# Recognition of a Clostridial Serine/Threonine Protein Kinase by a Minibinder

The target was a serine/threonine protein kinase from Clostridia, possibly a single domain of it.

Target sequence: MGSMSKLFNRIYDMELYEIQRSFPYLGEGISRAVFAVNNDYVVKVAKDLDGDYQCKVEYYVYTHTNKILKDYLCPIVWYKRGMIAMPRAIPLSYYIREPYIDISKVRSDRNSYEDLIRLSNKFNLLFEDIVSTSSWGILNNRMVLIDYGCTN

Starting binder: GAKERRIESLREQASDTILTILDLNALGYADLQEVESPAGTAASRQKLADTQQEIADAWARLNRIIAEHPRVLASN

This is the structural model for those sequences.
């Protein structure tokens, strides 16, 4: 954890073109680019102020969520303004063509539907994004949200 | 070659295992609803336990595939 924190701090000080040259590019949305950091982590790097906000929202959600709801989230292992690091989950969209998940297939938890509604309401997250297949990944024998930074 | 066929076979097995986990999760969710209903029985609880074991076994199979080829999921 300490050595990874030093690596993330070094990446944070890089320009985007340096990051792209040094780390495998995994994809991007409108506001953030995503890179692999060794085999175990990703960093999401903001391209604009909306990307900064998305990183801030993800960090706020992760750090202000109770234990039950936090179990649905890909954990955050490092954060500074404009960049966030997470363990590298495998996107569920690699296996599911449907644009939206069936919640009971992704999580067999007793209250999974209610828990995702609570998460959405508590943090003003777009529920359409929460149930989007592209927002989910496979990590450590469970499926977790890998994108939870988009608010109303 | 034989190496490429082995890797593709592992990718197919991983994909099939992931799809199996999704189906088992839905079954486990349904089993939980039955167990927690007024109609829940010892048989309902055993059915849930069996489904939970199948889920664990499916994850164990996936983990064995990943251990053989650590990047098998990266290019599905």
């Amino acid at each position: 954890m300490g050595s990874m924190s030093k690596l993330f701090n070094r990446i944070y000080d890089m320009e985007l073109y340096e990051i792209q040259r040094s780390f495998p590019y995994l994809g991007e949305g409108i506001s953030r680019a995503v890179f692999a950091v060794n085999n175990d982590y990703v960093v999401k790097v903001a391209k604009d102020l909306d990307g900064d906000y998305q990183c801030k929202v993800e960090y706020y959600v992760y750090t202000h969520t109770n234990k039950i709801l936090k179990d649905y989230l890909c954990p955050i292992v490092w954060y500074k303004r404009g960049m966030i690091a997470m363990p590298r989950a495998i996107p569920l969209s690699y296996y599911i063509r449907e644009p939206y998940i069936d919640i009971s297939k992704v999580r067999s938890d007793r209250n999974s539907y209610e828990d995702l509604i609570r998460l959405s309401n508590k943090f003003n997250l777009l529920f359409e994004d929460i149930v989007s297949t592209s927002s989910w990944g496979i990590l450590n024998n469970r499926m977790v949200l890998i994108d939870y930074g988009c608010t109303n | 070659g034989a190496k490429e066929r082995r890797i593709e076979s592992l990718r197919e097995q991983a994909s099939d295992t992931i799809l199996t986990i999704l189906d088992l999760n839905a079954l486990g969710y349904a089993d939980l609803q039955e167990v927690e209903s007024p109609a829940g029985t010892a048989a309902s609880r055993q059915k849930l336990a069996d489904t939970q074991q199948e889920i664990a076994d499916a994850w164990a199979r996936l983990n064995r595939i990943i251990a053989e080829h650590p990047r098998v999921l990266a290019s599905n």

Every complex described here was modeled, and every binding outcome is a prediction drawn from those models rather than a measurement.

## Step 1: L19H, Y29F and E34I

Together, L19H, Y29F and E34I seemed not to matter for predicted binding, and the starting design remained the running best. On the binder's first helix, Leu19 had only grazed the target's Tyr95 and Ile96, whereas histidine packed against Tyr95 and hydrogen-bonded to its backbone. Phe29 kept the tyrosine's contacts with the target's Ser104 and Ser108 and added Tyr113, suggesting that the hydroxyl was dispensable here. Position 34 made no lasting contact either way.

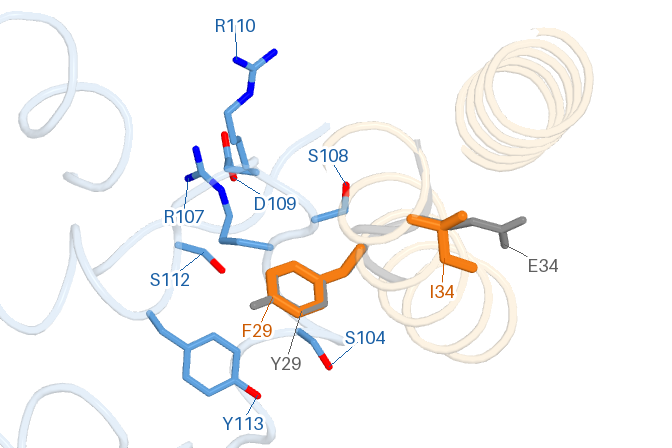
Y29F and E34I near the target's Ser104, Ser108 and Tyr113, with old side chains in gray, new ones in orange and target residues in blue. Each close-up shows one of several predicted models, with close polar atoms joined by dashes; the description keeps to bonds found in a majority of the models.

## Step 2: A74M and N76F

The model suggested that A74M and N76F left affinity about where it was, and neither was kept. Near the binder's C-terminus, the longer Met74 packed against the target's Arg88, which alanine had scarcely reached. Phe76 lost the asparagine's faint contact with the target's Tyr94. Elsewhere, binder Tyr29 gained contact with target Tyr113, while binder Asn25 lost its hydrogen bond to the backbone of target Val106.

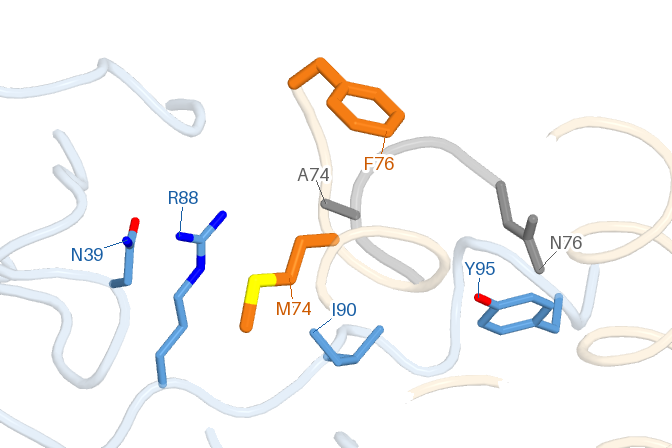
A74M and N76F with the target's Arg88, Ile90 and Tyr95.

## Step 3: Y29F, N63R and L73Y

The variant carrying Y29F, N63R and L73Y was predicted to engage the target less strongly than the running best did, and was set aside. Phe29 and Tyr73 preserved their predecessors' packing, against the target's Ser104 and Ser108 and its Ile90, respectively. On the binder's second helix, however, Asn63 had hydrogen-bonded to the target's Asn141, which arginine merely brushed. Losing this pairing of short amides was the likeliest cause, although it was not tested alone.

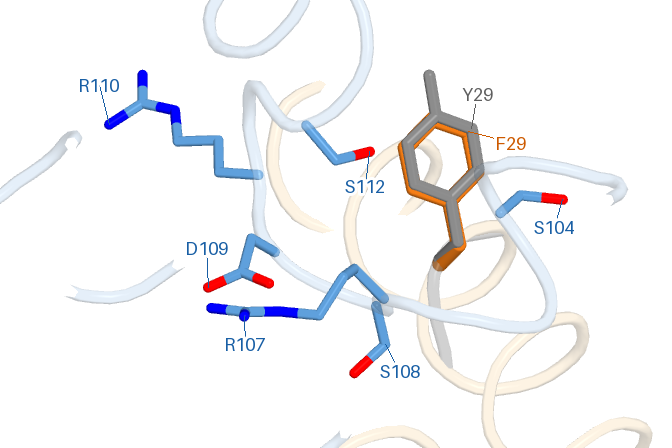
Y29F beside the target's Ser104, Ser108 and Arg110.

## Step 4: S15D and N25S

With S15D and N25S, the modeled interaction lost much of its strength against the running best, and the pair was discarded. No reliable pose emerged, so only the old contacts offered clues. Binder Ser15 had lain against the target's Tyr95, where a charged carboxylate might be hard to accommodate. Binder Asn25 had hydrogen-bonded to the backbone of the target's Lys105 and Val106, which the shorter serine might not reach.

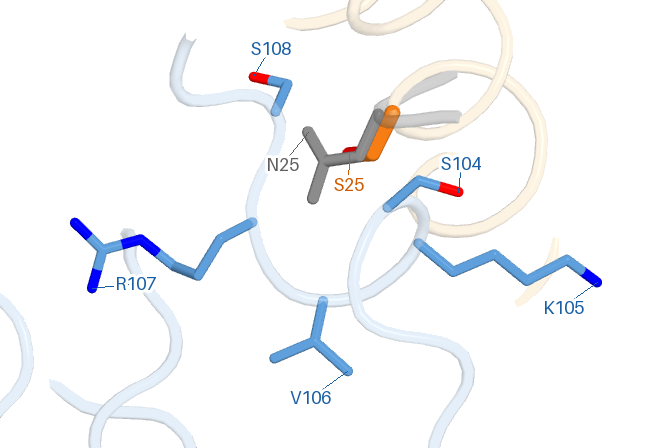
N25S, laid onto the earlier design's pose, beside the target's Lys105, Val106 and Ser108.

## Step 5: L19Y, G28A and D31E

According to the prediction, the variant with L19Y, G28A and D31E bound better than the running best, and it took that place. Unlike leucine, Tyr19 packed against the target's Ile96 and Glu98 and hydrogen-bonded to Glu98 and the backbone of Arg97. A long ring with a polar tip plausibly suited this partly hydrophobic, partly charged surface. Nearby, binder Ala14 and Ser15 gained packing and a backbone hydrogen bond, respectively, with target Tyr95.

Ala28 remained at the edge of the target's Ser108, and Glu31 made no steady contact, but both substitutions generally favor a helix. The credit could not be assigned to any one mutation.

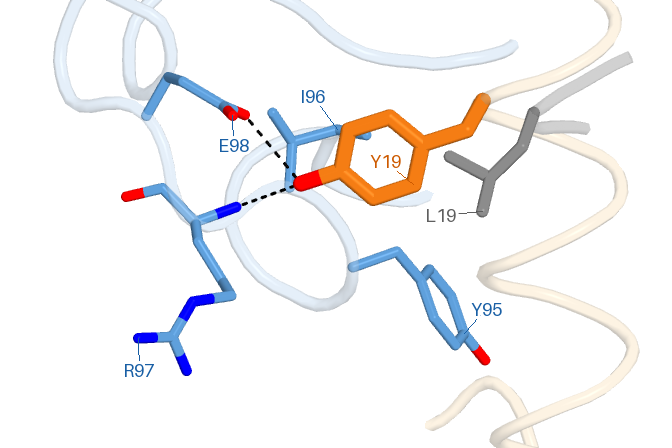
L19Y beside the target's Tyr95, Ile96, Arg97 and Glu98.

## Step 6: L62M and L73Y

L62M and L73Y appeared to make little difference to computed binding and were not carried forward. On the second helix, Met62 exchanged a marginal contact with the target's Ile138 for packing on Tyr95. Tyr73 rested against the target's Ile90 and Tyr94, where leucine had by now made only slight contact with Ile90 and Tyr95. Larger side chains evidently fitted here, but their extra contacts brought no clear benefit.

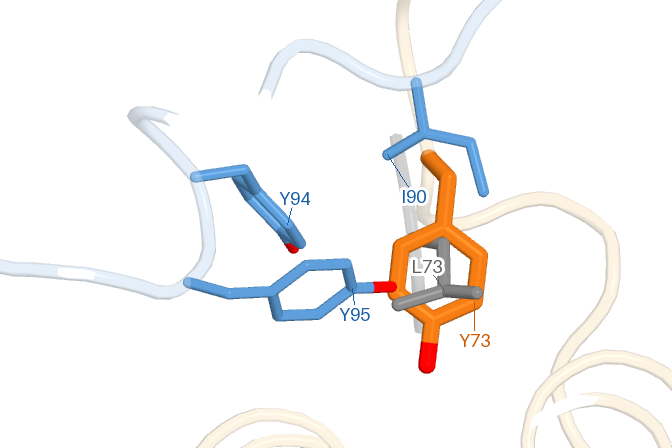
L73Y with the target's Ile90, Tyr94 and Tyr95.

## Step 7: S15I, Y19W and W59Q

The model suggested that S15I, Y19W and W59Q left affinity far lower than before, and the running best stood. The variant had no dependable pose. Binder Trp59 had spread across the target's Ile138, Asn141, Arg142 and Met143 and hydrogen-bonded to the Asn141 backbone; glutamine offered no comparable flat, hydrophobic face. The other mutations removed the hydroxyls of binder Ser15 and Tyr19, both hydrogen-bonding residues, so any of the three could have contributed.

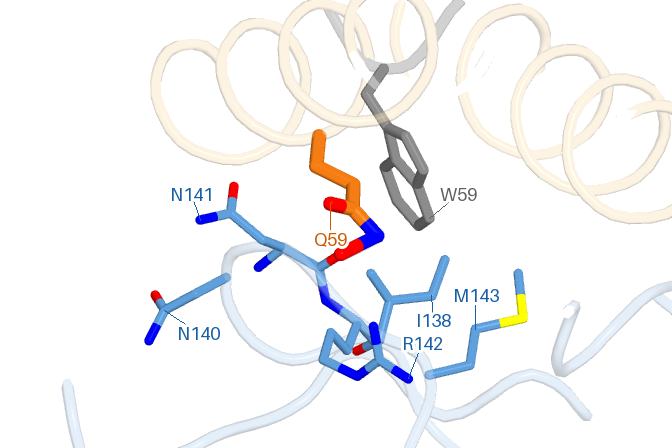
W59Q beside the target's Ile138, Asn141, Arg142 and Met143.

## Step 8: R11K, A26V and Y29F

The variant with R11K, A26V and Y29F engaged the target less strongly in the model than the running best did, and was dropped. Lys11 packed on the target's Tyr94 and Tyr95, where arginine had only skimmed Tyr95, and Phe29 kept the tyrosine's packing. Val26 still touched the target's Lys105 but lost the alanine's backbone-to-backbone hydrogen bond with Ser104. Binder Asp23 also lost its salt bridge to target Lys105. The branched valine may have hindered the helix's close approach to this loop.

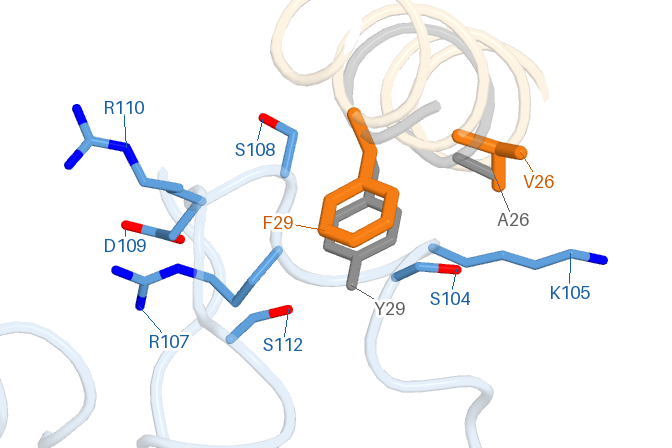
Y29F and A26V with the target's Ser104, Lys105 and Ser108.

## Step 9: R11F, Y29L and L32Y

With R11F, Y29L and L32Y, the predicted interaction lost strength against the running best, which was retained. Phe11 packed on the target's Tyr94 and Tyr95, and Tyr32 met the target's Arg110 as leucine had. Leu29 kept contact with the target's Ser104 but traded Ser108 for Arg110, while binder Gln33 lost a hydrogen bond to the Arg110 backbone. Replacing the flat ring at position 29 may have unsettled the fit along this loop.

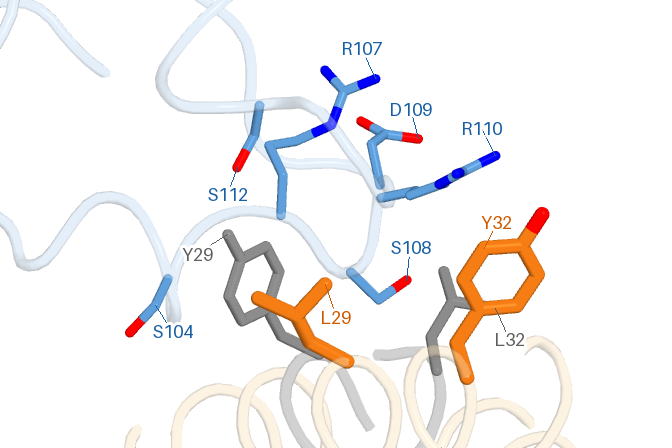
Y29L and L32Y with the target's Ser104, Ser108 and Arg110.

## Step 10: R11M, Y19K and Y29L

According to the prediction, the variant with R11M, Y19K and Y29L bound worse than the running best, and it was not kept. Met11, like arginine, hardly reached the target's Tyr95. Lys19 retained packing on the target's Ile96 but lost the tyrosine's bonds to Arg97 and Glu98, forming no salt bridge despite its charge. Leu29 touched the target's Ser104, Ser108 and Arg110, yet binder Gln33 again lost its hydrogen bond. Either lost tyrosine could have explained the decline.

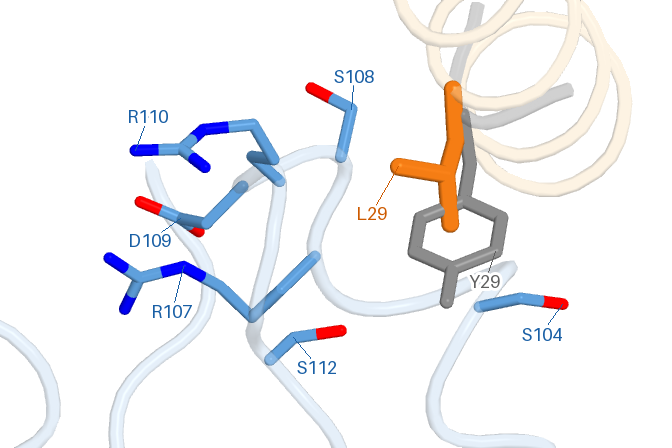
Y29L beside the target's Ser104, Ser108 and Arg110.

## Step 11: Y19S, D23Q and N25W

Y19S, D23Q and N25W seemed to hurt predicted binding severely, and the variant was discarded. The model could not place it with confidence. Serine lacked Tyr19's reach toward the target's Glu98, and neutral glutamine could not reproduce Asp23's salt bridge with the target's Lys105. Tryptophan put a bulky ring where binder Asn25 had bonded to that lysine's backbone. Taken with step 4, this hinted that position 25 required the asparagine's size and amide, though neither step isolated it.

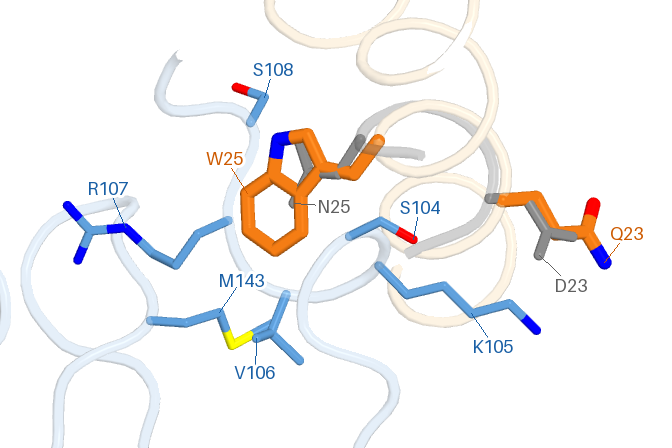
N25W and D23Q with the target's Lys105, Val106 and Ser108.

## Step 12: L22P and Y29F

The model suggested that L22P and Y29F left affinity much lower than before, so the running best was unchanged. Binder Leu22 had packed among the target's Ile96, Lys105, Val106 and Met143; proline kept only Lys105 and Val106. The pose shifted, Phe29 was left grazing the target's Arg110, and binder Ser15 came away from target Tyr95. Proline lacks the backbone NH that a helix uses for hydrogen bonding, and since Y29F had been tolerated in step 1, L22P was the probable cause.

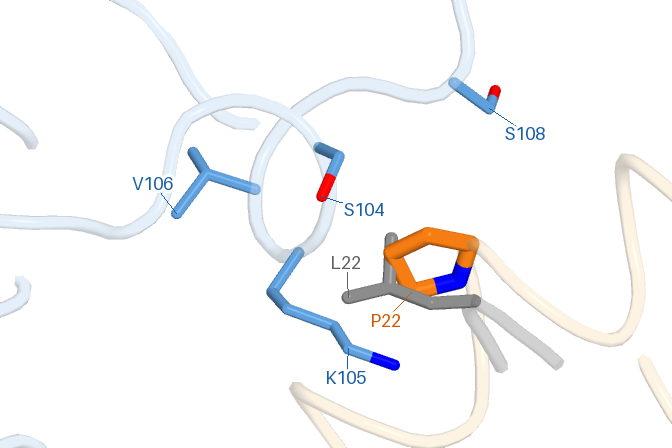
L22P, with the old binder laid onto the new pose, near the target's Lys105 and Val106.

## Step 13: A56P and P70K

The variant with A56P and P70K was predicted to engage the target more strongly than the running best did, and it replaced that design. Both mutations lay in the second helix. Position 56 made no steady contact before or after, and Lys70 only brushed the target's Ile90, where proline had made no lasting contact.

Elsewhere, binder Arg11, Ile18 and Asn25 gained packing on target Tyr95, Leu92 and Arg107, respectively, while binder Tyr19 lost its packing on target Glu98 and its bond to the Arg97 backbone. The mutated residues' own contacts did not explain the gain; the changed proline positions may have adjusted how the helices sat.

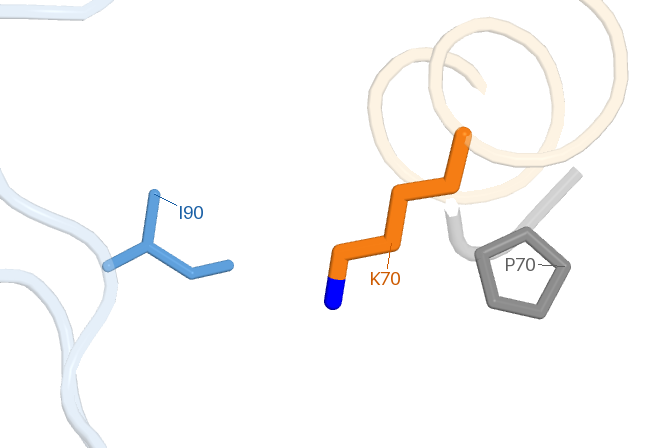
P70K near the target's Ile90.

## Step 14: L22F and K70E

With L22F and K70E, the computed interaction lost strength against the running best, and neither was adopted. Phe22 kept the leucine's contacts with the target's Lys105, Val106 and Met143 and added Leu92 and Ile96. However, binder Asp23 lost its salt bridge to target Lys105, and binder Ala26 lost its packing there. The larger ring may have displaced these neighbors. Glu70 grazed the target's Ile90 as lysine had, though an effect of the reversed charge could not be excluded.

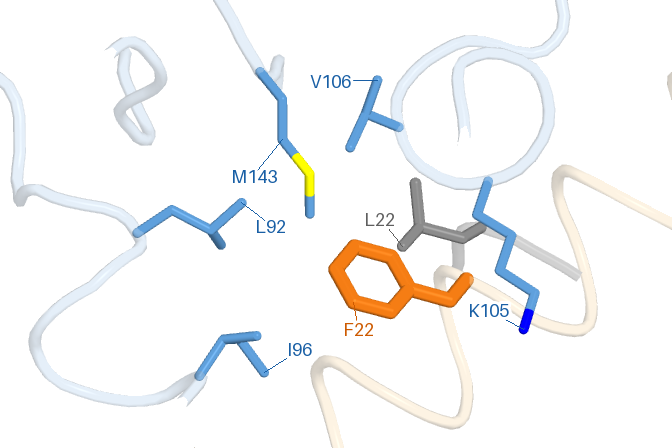
L22F among the target's Leu92, Ile96, Lys105, Val106 and Met143.

## Step 15: A14Y, W59L and K70I

According to the prediction, the variant with A14Y, W59L and K70I bound far worse than the running best, and it was abandoned. No trustworthy pose was found. Leucine, though hydrophobic, probably could not cover the target surface from Ile138 to Met143 as binder Trp59 had, which would agree with step 7. Tyrosine might also have crowded the target's Tyr95, against which the small binder Ala14 had fitted. Position 70 had been only marginally in contact.

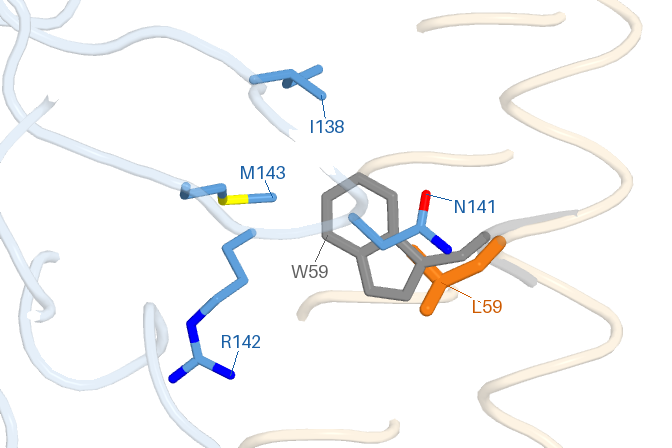
W59L, laid onto the earlier design's pose, with the target's Ile138, Asn141, Arg142 and Met143.

## Step 16: A26V and A28P

A26V and A28P seemed to hurt modeled binding and were not retained. Their own contacts changed little: Val26 packed on the target's Lys105, and Pro28 remained at the edge of Ser108. Binder Tyr29, however, lost its backbone hydrogen bond with the target's Ser108 and its packing on Asp109 and Arg110. Valine and proline both suit a helix less well than alanine and may have distorted this end of the first helix.

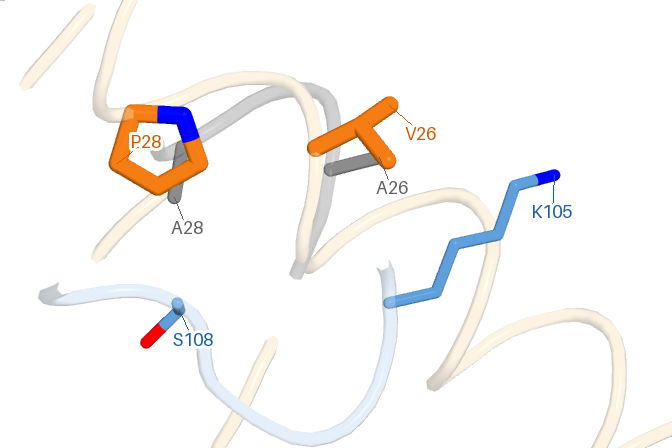
A26V and A28P with the target's Lys105 and Ser108.

## Step 17: A14V, I18L and I21V

The model suggested that A14V, I18L and I21V left affinity lower than before, and the running best stood. Val14 still packed on the target's Tyr95, and Leu18 kept the isoleucine's contacts with the target's Leu92, Tyr95, Ile96 and Ile138. The shorter Val21 largely withdrew from the target's Met143. Binder Tyr19 regained contacts with target Arg97 and Glu98, but binder Tyr29 lost those with target Ser108's backbone and Asp109. Even conservative substitutions apparently altered how the helix was seated.

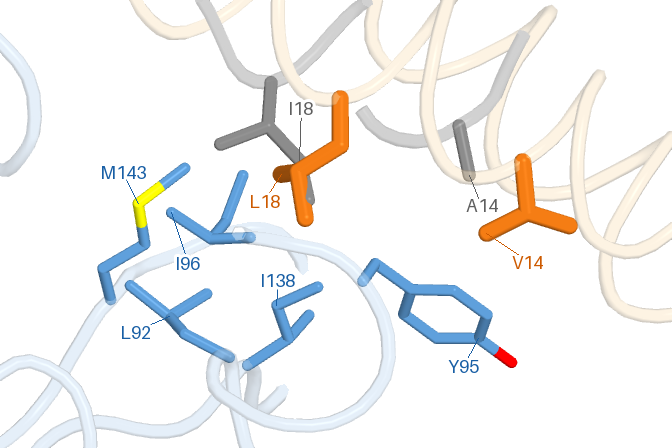
I18L and A14V with the target's Leu92, Tyr95, Ile96 and Ile138.

## What the target wanted from a binder

The best design came from step 13 and carried L19Y, G28A, D31E, A56P and P70K. It was predicted to bind far better than the starting design, with a confidently modeled interface.

Final binder: GAKERRIESLREQASDTIYTILDLNALAYAELQEVESPAGTAASRQKLADTQQEIPDAWARLNRIIAEHKRVLASN

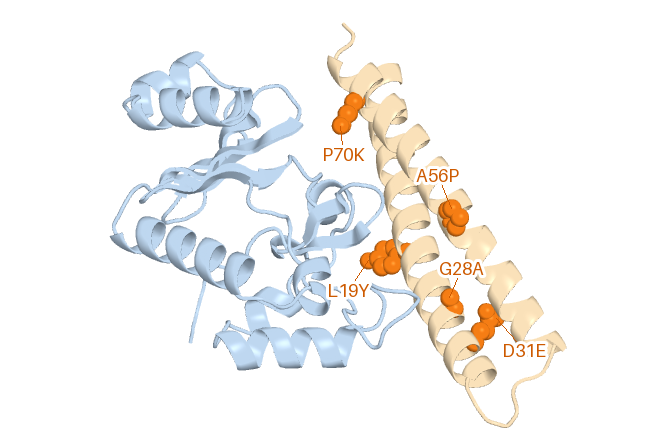
The whole final complex, with the target in pale blue, the binder in pale orange and side chains that differ from the start as orange spheres.

On the binder's first helix, the predictions favored small residues, Ala14 and Ser15, against the target's Tyr95, followed by aliphatic Ile18, Ile21 and Leu22 on the hydrophobic patch formed by the target's Leu92, Ile96, Val106, Ile138 and Met143. They favored tyrosine at binder position 19, although its contacts beyond target Ile96 varied between models. Along the target loop from Lys105 to Asn111, they favored an acidic Asp23 for the salt bridge, Asn25 for backbone hydrogen bonding, a compact Ala26 and an aromatic ring at 29.

On the second helix, they favored the broad ring of Trp59 over the target's Ile138 and Asn141 to Met143, with Asn63 bonding to Asn141. Binder Ile66 and His69 completed the enclosure of target Tyr95, though neither was varied.

The predictions argued against prolines in the contacting stretch of the first helix, a smaller side chain at 59, replacement of Asn25, and added bulk at 22 or 26 that might disturb the fit to the target's Lys105. Extra packing near the binder's C-terminus offered no evident advantage. Because every step combined mutations, these preferences remained inferences about individual positions.